# Nanobody design against an EVE domain-containing protein

A lysine projects from a helix of the target, an EVE domain-containing protein, placing a positive charge among the nonpolar side chains of the binding site. All structures and outcomes described here come from computational predictions of the interface, not from measurements.

Target sequence: MAYWLMKSEPEAYSWEQLVKDGSTEWDGVRNNAARLHLKAMVPGDQALFYHSGDARAVVGIMEISRGPQADGADGQWVSVQVKPVAPLAKPVTLKEMKAEPRLAEMQMIRQSRLSVSPVTDAEWAVLTGLAKG

Starting nanobody: QVQLQESGGGLVQPGGSLRLSCAASGFTLSNYINYWVRQAPEKGLEWVSTIRYSSSDKYYKDSVKGRFTVSRDNAKNTLYLQMNSLKPEDAAQYYCAALSIYSDPPVEYRGQGTQVTVSS

The two are predicted to dock like this:
């Protein structure tokens, strides 16, 4: 099992909308590094749902329910299917994440433009621990 | 020179078996996430199976689980896909790939593919 972080603007597609829908295709990713991160996913992997824009917080945990498949006609881009697992008990803001030394090397923090990035086992444990507080 | 080369495709009857091979040169497969994808005519790419850094860390698309087995021989630097109980729906061009997500930027190597045809 591997862990990820995936960004969505809440006005475009929110955690609450995912919960209402039950699953969604995580499509429309057009950044090459994010595309390769999607290609690395398998069913059963988990991902943090991060609200970008003004919200700037991790709000939920989702699961990859289907592996990568073509997104669009040219065959270069891919999407995965996700489903909700659980909301975080408490959202974890970007400010809180940046204040945590154990997350300093987290790829999302070091490369803030990536919409899909890996999360190490250690980083996952820290972040989900912050969500309990 | 980095290369992935698939082989082992061919024509088989429904219920038959094939073993695909993917030989890597110029890099070590077990340092990368390795996977198989396939593409049938008029369809997009479809993920089939992944093997991660540990050779026991294997994953399958639901429709092939129990029929296909991914494996890697680290001494030969070769990835395999054993395909049993083949169905017409499995006919496609099969590609292997090796992917690094920890480099900046991430890196993907991909082969040219091998054709699997299933017909009565």
């Amino acid at each position: 099992m591997a862990y990820w972080l995936m960004k969505s603007e809440p006005e475009a597609y929110s955690w609450e909308q995912l919960v209402k829908d039950g699953s969604t295709e995580w499509d429309g990713v057009r950044n090459n590094a994010a595309r390769l991160h999607l290609k690395a996913m398998v069913p059963g992997d988990q991902a943090l749902f991060y609200h970008s824009g003004d919200a700037r917080a991790v709000v939920g945990i989702m699961e990859i329910s289907r592996g990568p498949q073509a997104d669009g006609a040219d065959g270069q881009w891919v999407s995965v299917q996700v489903k909700p697992v659980a909301p975080l008990a408490k959202p974890v803001t970007l400010k809180e994440m940046k204040a945590e030394p154990r997350l300093a090397e987290m790829q999302m923090i070091r490369q803030s433009r990536l919409s899909v990035s890996p999360v190490t086992d250690a980083e996952w444990a820290v972040l989900t621990g912050l969500a309990k507080g | 020179q980095v290369q992935l080369q698939e082989s082992g495709g061919g024509l088989v009857q429904p219920g038959g078996s094939l073993r695909l091979s993917c030989a890597a040169s110029g890099f070590t497969l077990s340092n990368y996430i390795n996977y198989w994808v396939r593409q049938a005519p008029e369809k997009g790419l479809e993920w089939v199976s992944t093997i991660r850094y540990s050779s026991s860390d294997k994953y399958y698309k639901d429709s092939v689980k129990g029929r296909f087995t991914v494996s890697r021989d680290n001494a030969k630097n070769t990835l395999y896909l054993q395909m049993n109980s083949l169905k017409p729906e499995d006919a496609a061009q099969y590609y292997c790939a090796a992917l690094s997500i920890y480099s900046d930027p991430p890196v993907e190597y991909r082969g040219q593919g091998t054709q699997v045809t299933v017909s009565s």

Residues are numbered sequentially along each chain, not by an antibody convention. Each variant is made from and compared with the working design, the best so far, which is initially the starting nanobody.

1. What does P106K do in the binder's CDR3, where proline rests on target Ala33 and Leu36? Result: Predicted affinity falls. Lysine touches Ala33 and His37 of the target but leaves Leu36, and binder Asp104 loses its hydrogen bond to target Gln111. New contacts elsewhere, including a salt bridge from binder Glu108 to target Arg35, apparently cannot make up for proline's fit.

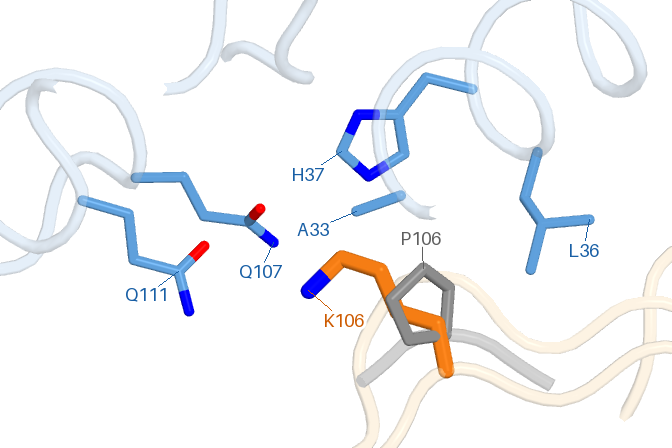
P106K beside target Ala33, Leu36, His37, Gln107 and Gln111, with the old side chain gray, the new one orange and target residues blue. These views use one predicted model apiece and draw its polar contacts as dashes; the text goes by what most predictions agree on, which may be fewer bonds.

2. Binder Tyr59 in CDR2 lies against target Val42 and hydrogen-bonds to the Met1 backbone. How does Y59E fare? Result: The variant is predicted to bind worse. Glutamate keeps the Val42 contact without the hydrogen bond, and its charge probably suits that nonpolar neighbor less well than a ring does.

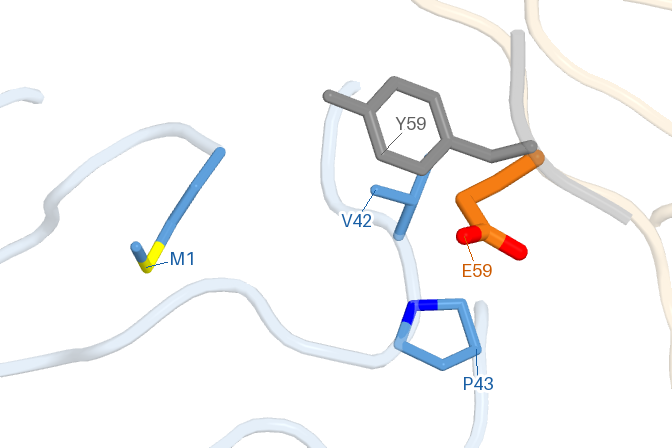
Y59E with target Met1, Val42 and Pro43.

3. Binder Ile33 in CDR1 only grazes target Ala40. What follows from I33L? Result: Predicted binding is greatly reduced. Leucine settles against Ala40 and binder Tyr102 meets target Pro118, so the contacts do not explain the loss.

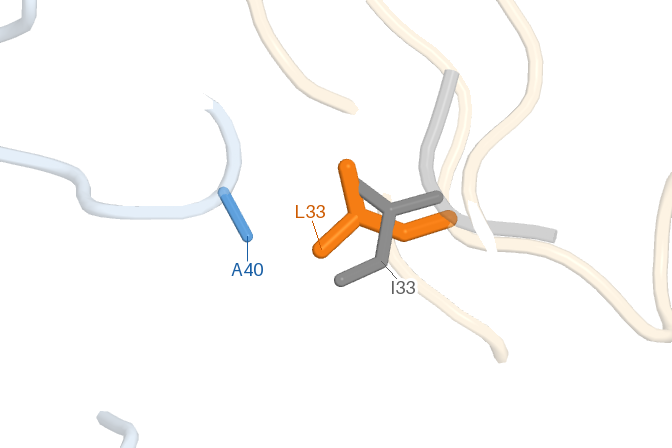
I33L with target Ala40.

4. What is the effect of S55D, at a CDR2 serine that makes no lasting contact with the target? Result: Predicted binding is essentially unchanged, and the edit is not kept. Aspartate also stays out of contact, which likely explains why its charge matters little.

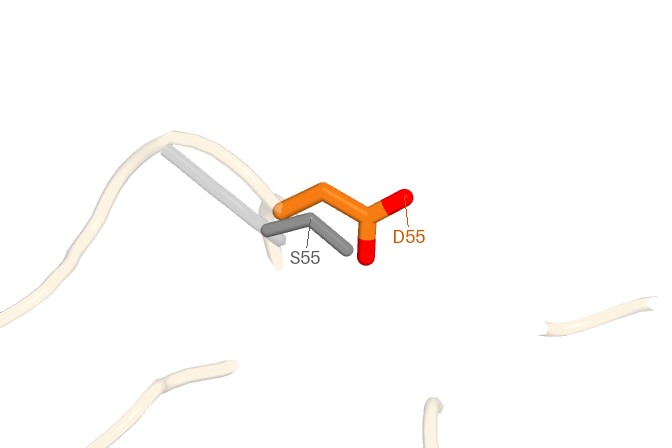
S55D, with no target residue near enough to draw.

5. Binder Arg52 in CDR2 forms a salt bridge with target Asp45, hydrogen-bonds to the Ala40 backbone and leans on Val42. What happens with R52W? Result: Predicted affinity falls sharply. No reliable bound arrangement emerges, plausibly because the bulky, neutral tryptophan cannot reproduce arginine's polar contacts.

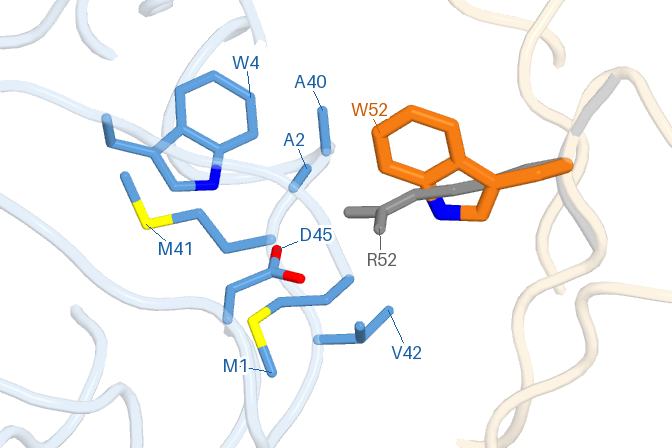
R52W laid onto the earlier design's pose, with target Met1, Ala2, Trp4, Ala40, Met41, Val42 and Asp45.

6. Binder Ile101 in CDR3 sits against target Trp4 and His37. Does I101V make a difference? Result: Predicted affinity is about the same, so isoleucine stays. Valine retains both contacts, adds target Pro118 and makes a backbone hydrogen bond to His37, while binder Tyr102 also reaches Pro118. Either branched, nonpolar side chain seems to fit.

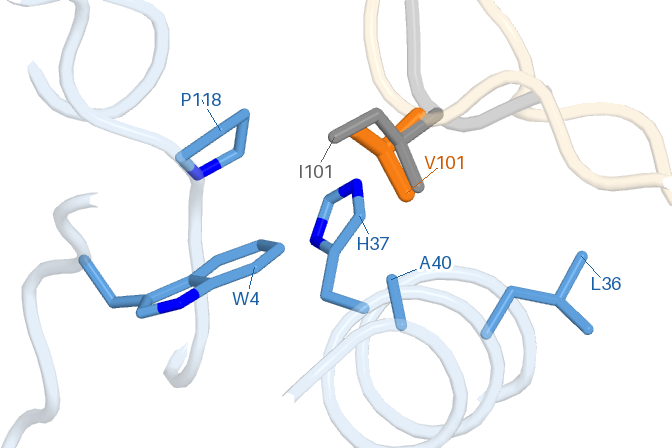
I101V with target Trp4, Leu36, His37, Ala40 and Pro118.

7. What if P106D puts an acid where the binder's proline touches target Ala33 and Leu36? Result: The edit is predicted to diminish binding. Aspartate trades that packing for a hydrogen bond to target His37, and the bond from binder Asp104 to target Gln111 disappears. Since either charge is unfavorable here, the missing proline is the likelier cause.

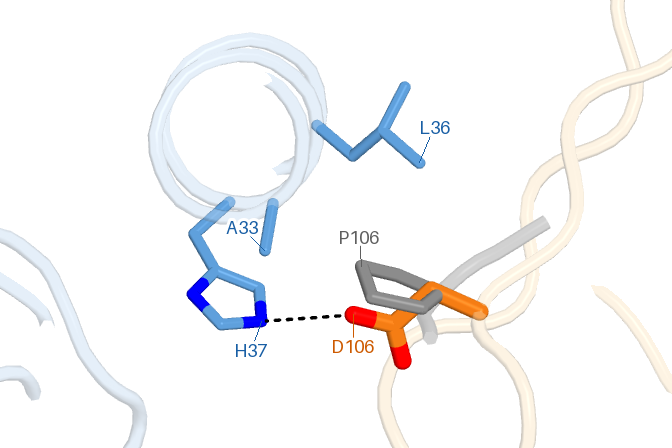
P106D with target Ala33, Leu36 and His37.

8. Binder Glu108 in CDR3 lies along target Leu36 and forms a salt bridge with Lys39, the helix's lysine. How does E108Y compare? Result: Predicted affinity is far lower. The nanobody cannot be placed with confidence. Losing the charge pair may be responsible, though tyrosine's bulk could contribute.

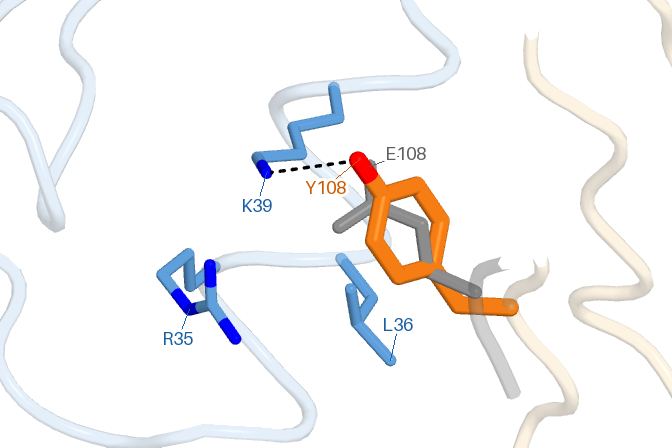
E108Y with target Arg35, Leu36 and Lys39.

9. Binder Asp104 in CDR3 hydrogen-bonds to target Gln111. What comes of lengthening it with D104E? Result: Predicted binding is improved, and this variant becomes the working design. Glutamate keeps the bond, binder Ile101 gains a backbone hydrogen bond to target Gln107, and binder Tyr102 contacts target Pro118. The extra methylene may let the loop settle more comfortably while still reaching Gln111.

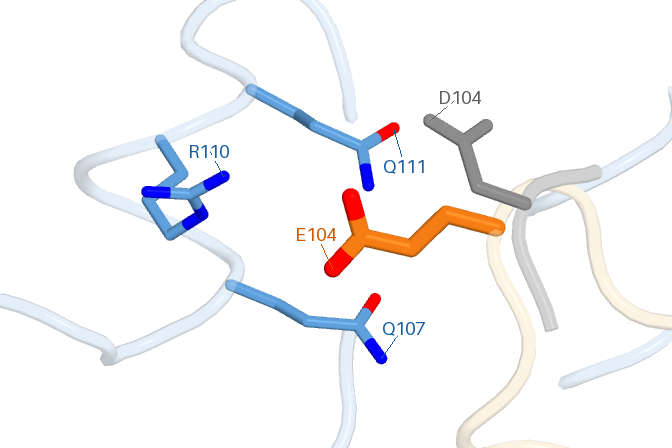
D104E with target Gln107, Arg110 and Gln111.

10. What does R52Q do, replacing the binder arginine that engages target Ala40, Val42 and Asp45? Result: The variant is predicted to bind much worse. Its position on the target is uncertain. Glutamine can donate hydrogen bonds but is shorter and uncharged, which, together with the tryptophan variant, suggests a need for arginine's charge and reach.

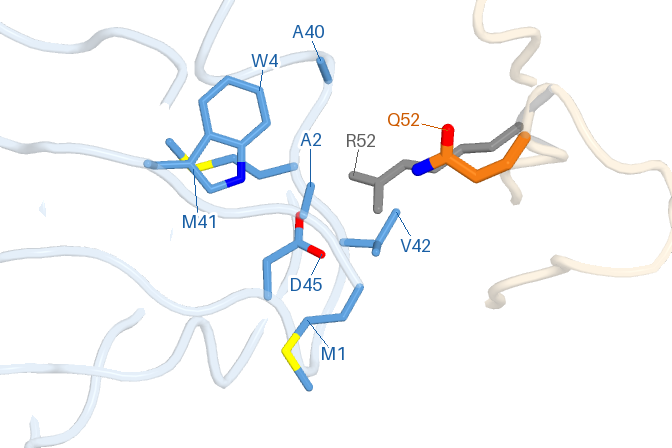
R52Q laid onto the earlier design's pose, with target Met1, Ala2, Trp4, Ala40, Met41, Val42 and Asp45.

11. In the working design, binder Pro106 nestles against target Ala33, Leu36 and His37. How does the neutral edit P106N fare? Result: Predicted affinity falls steeply. Asparagine offers only a hydrogen bond to His37, while binder Ile101 gains contact with target Ala40 and loses its bond to Gln107. A polar link appears to be a poor substitute for the ring's packing.

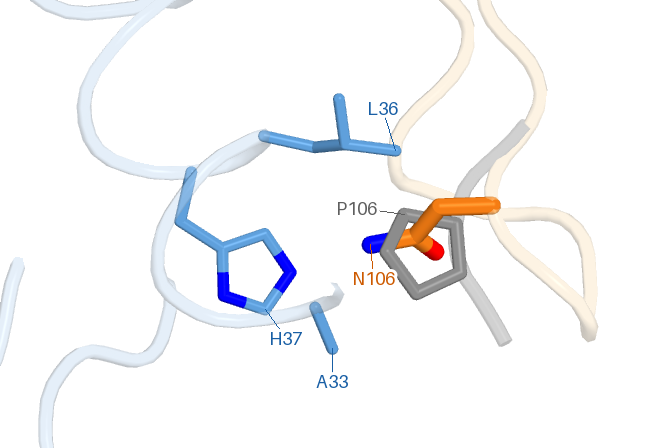
P106N with target Ala33, Leu36 and His37.

12. Binder Tyr59 now touches only target Val42. Does removing its hydroxyl with Y59F matter? Result: Predicted binding holds roughly level, and tyrosine is retained. Phenylalanine still covers Val42, although binder Ile101 loses its backbone bond to target Gln107. The hydroxyl seems dispensable in this design.

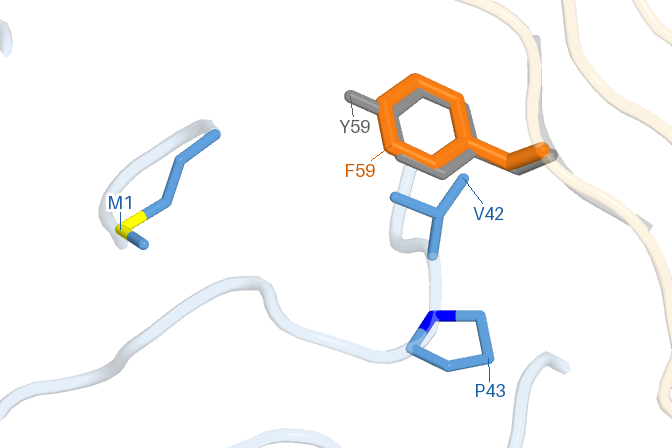
Y59F with target Met1, Val42 and Pro43.

13. What about Y59W, which enlarges the binder ring lying on target Val42? Result: Predicted affinity is little changed, so the working design stands. Tryptophan makes the same contact. With three aromatics performing alike and glutamate less well, a broad nonpolar face is probably what counts.

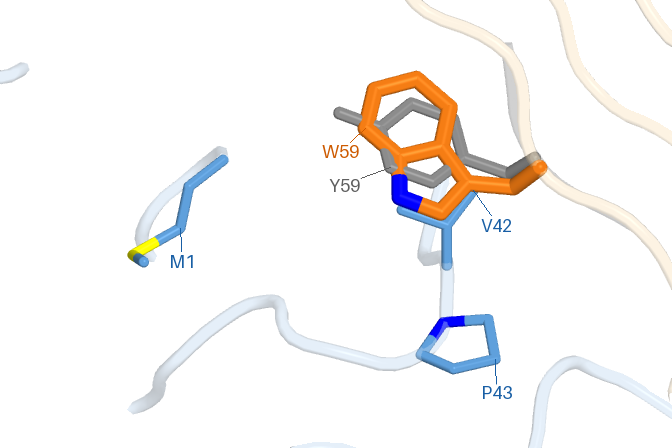
Y59W with target Met1, Val42 and Pro43.

14. What happens when P106S places a small side chain where the binder's proline meets target Ala33, Leu36 and His37? Result: Predicted binding is strongly reduced. Serine touches Leu36 and hydrogen-bonds to His37 but gives up Ala33. Like the other replacements, it is more polar and flexible than proline, so both packing and loop shape may suffer.

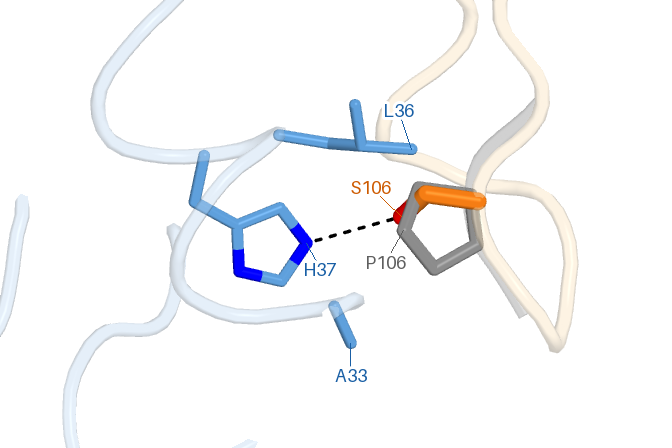
P106S with target Ala33, Leu36 and His37.

15. Binder Tyr102 in CDR3 rests on target Pro118. What is the effect of Y102S? Result: Predicted affinity rises, and the edit joins the working design. Serine makes no persistent target contact, and binder Ile101 loses its backbone bond to target Gln107. However, the binder's framework Arg110 is no longer close to target Lys39. Reduced repulsion between these positive charges may explain the gain, though the link is indirect.

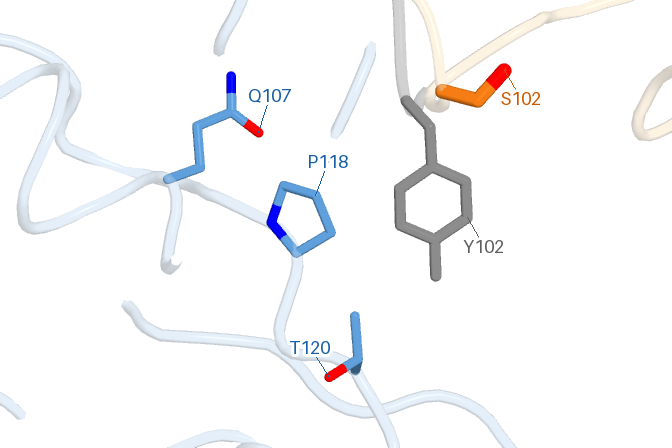
Y102S with target Gln107, Pro118 and Thr120.

The best design overall carries D104E+Y102S and is predicted to bind far better than the starting nanobody.

Final sequence: QVQLQESGGGLVQPGGSLRLSCAASGFTLSNYINYWVRQAPEKGLEWVSTIRYSSSDKYYKDSVKGRFTVSRDNAKNTLYLQMNSLKPEDAAQYYCAALSISSEPPVEYRGQGTQVTVSS

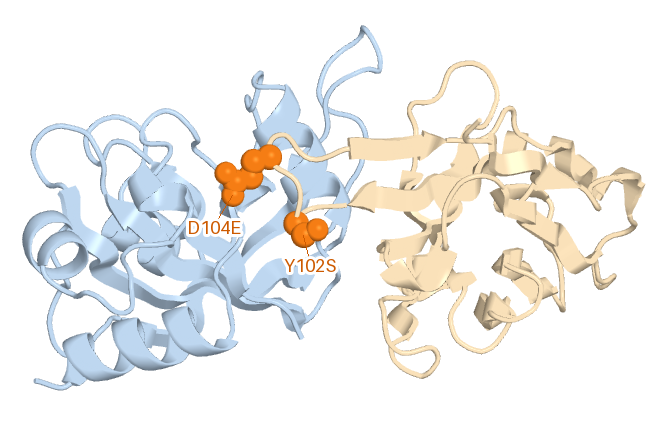
The whole final complex, with the target pale blue, the binder pale orange and side chains that differ from the start as orange spheres.

In the confidently modelled final interface, binder Glu104 bonds to target Gln111, touches Gln107 and forms a salt bridge with the target's Arg110. Several unedited binder positions also make contact, though their preferences are untested. Framework Leu45 and Trp47 form backbone hydrogen bonds with target Ala70 and Pro68, respectively. Binder Tyr35 meets target Lys39, binder Thr50 meets Val42, and binder Leu99 covers Leu36, Lys39 and Ala40.

For this target, the predictions favor complementary charges around nonpolar packing. On the binder, that means arginine at 52 facing target Asp45, glutamate at 108 facing target Lys39, and glutamate at 104 reaching target Arg110 and Gln111. They also favor proline at 106 against the helix, isoleucine or valine at 101, an aromatic at 59, and serine over tyrosine at 102. They argue against removing the charge at 52 or 108, placing polar or charged residues at 106, and using glutamate at 59 or leucine at 33, even when an edit adds contacts.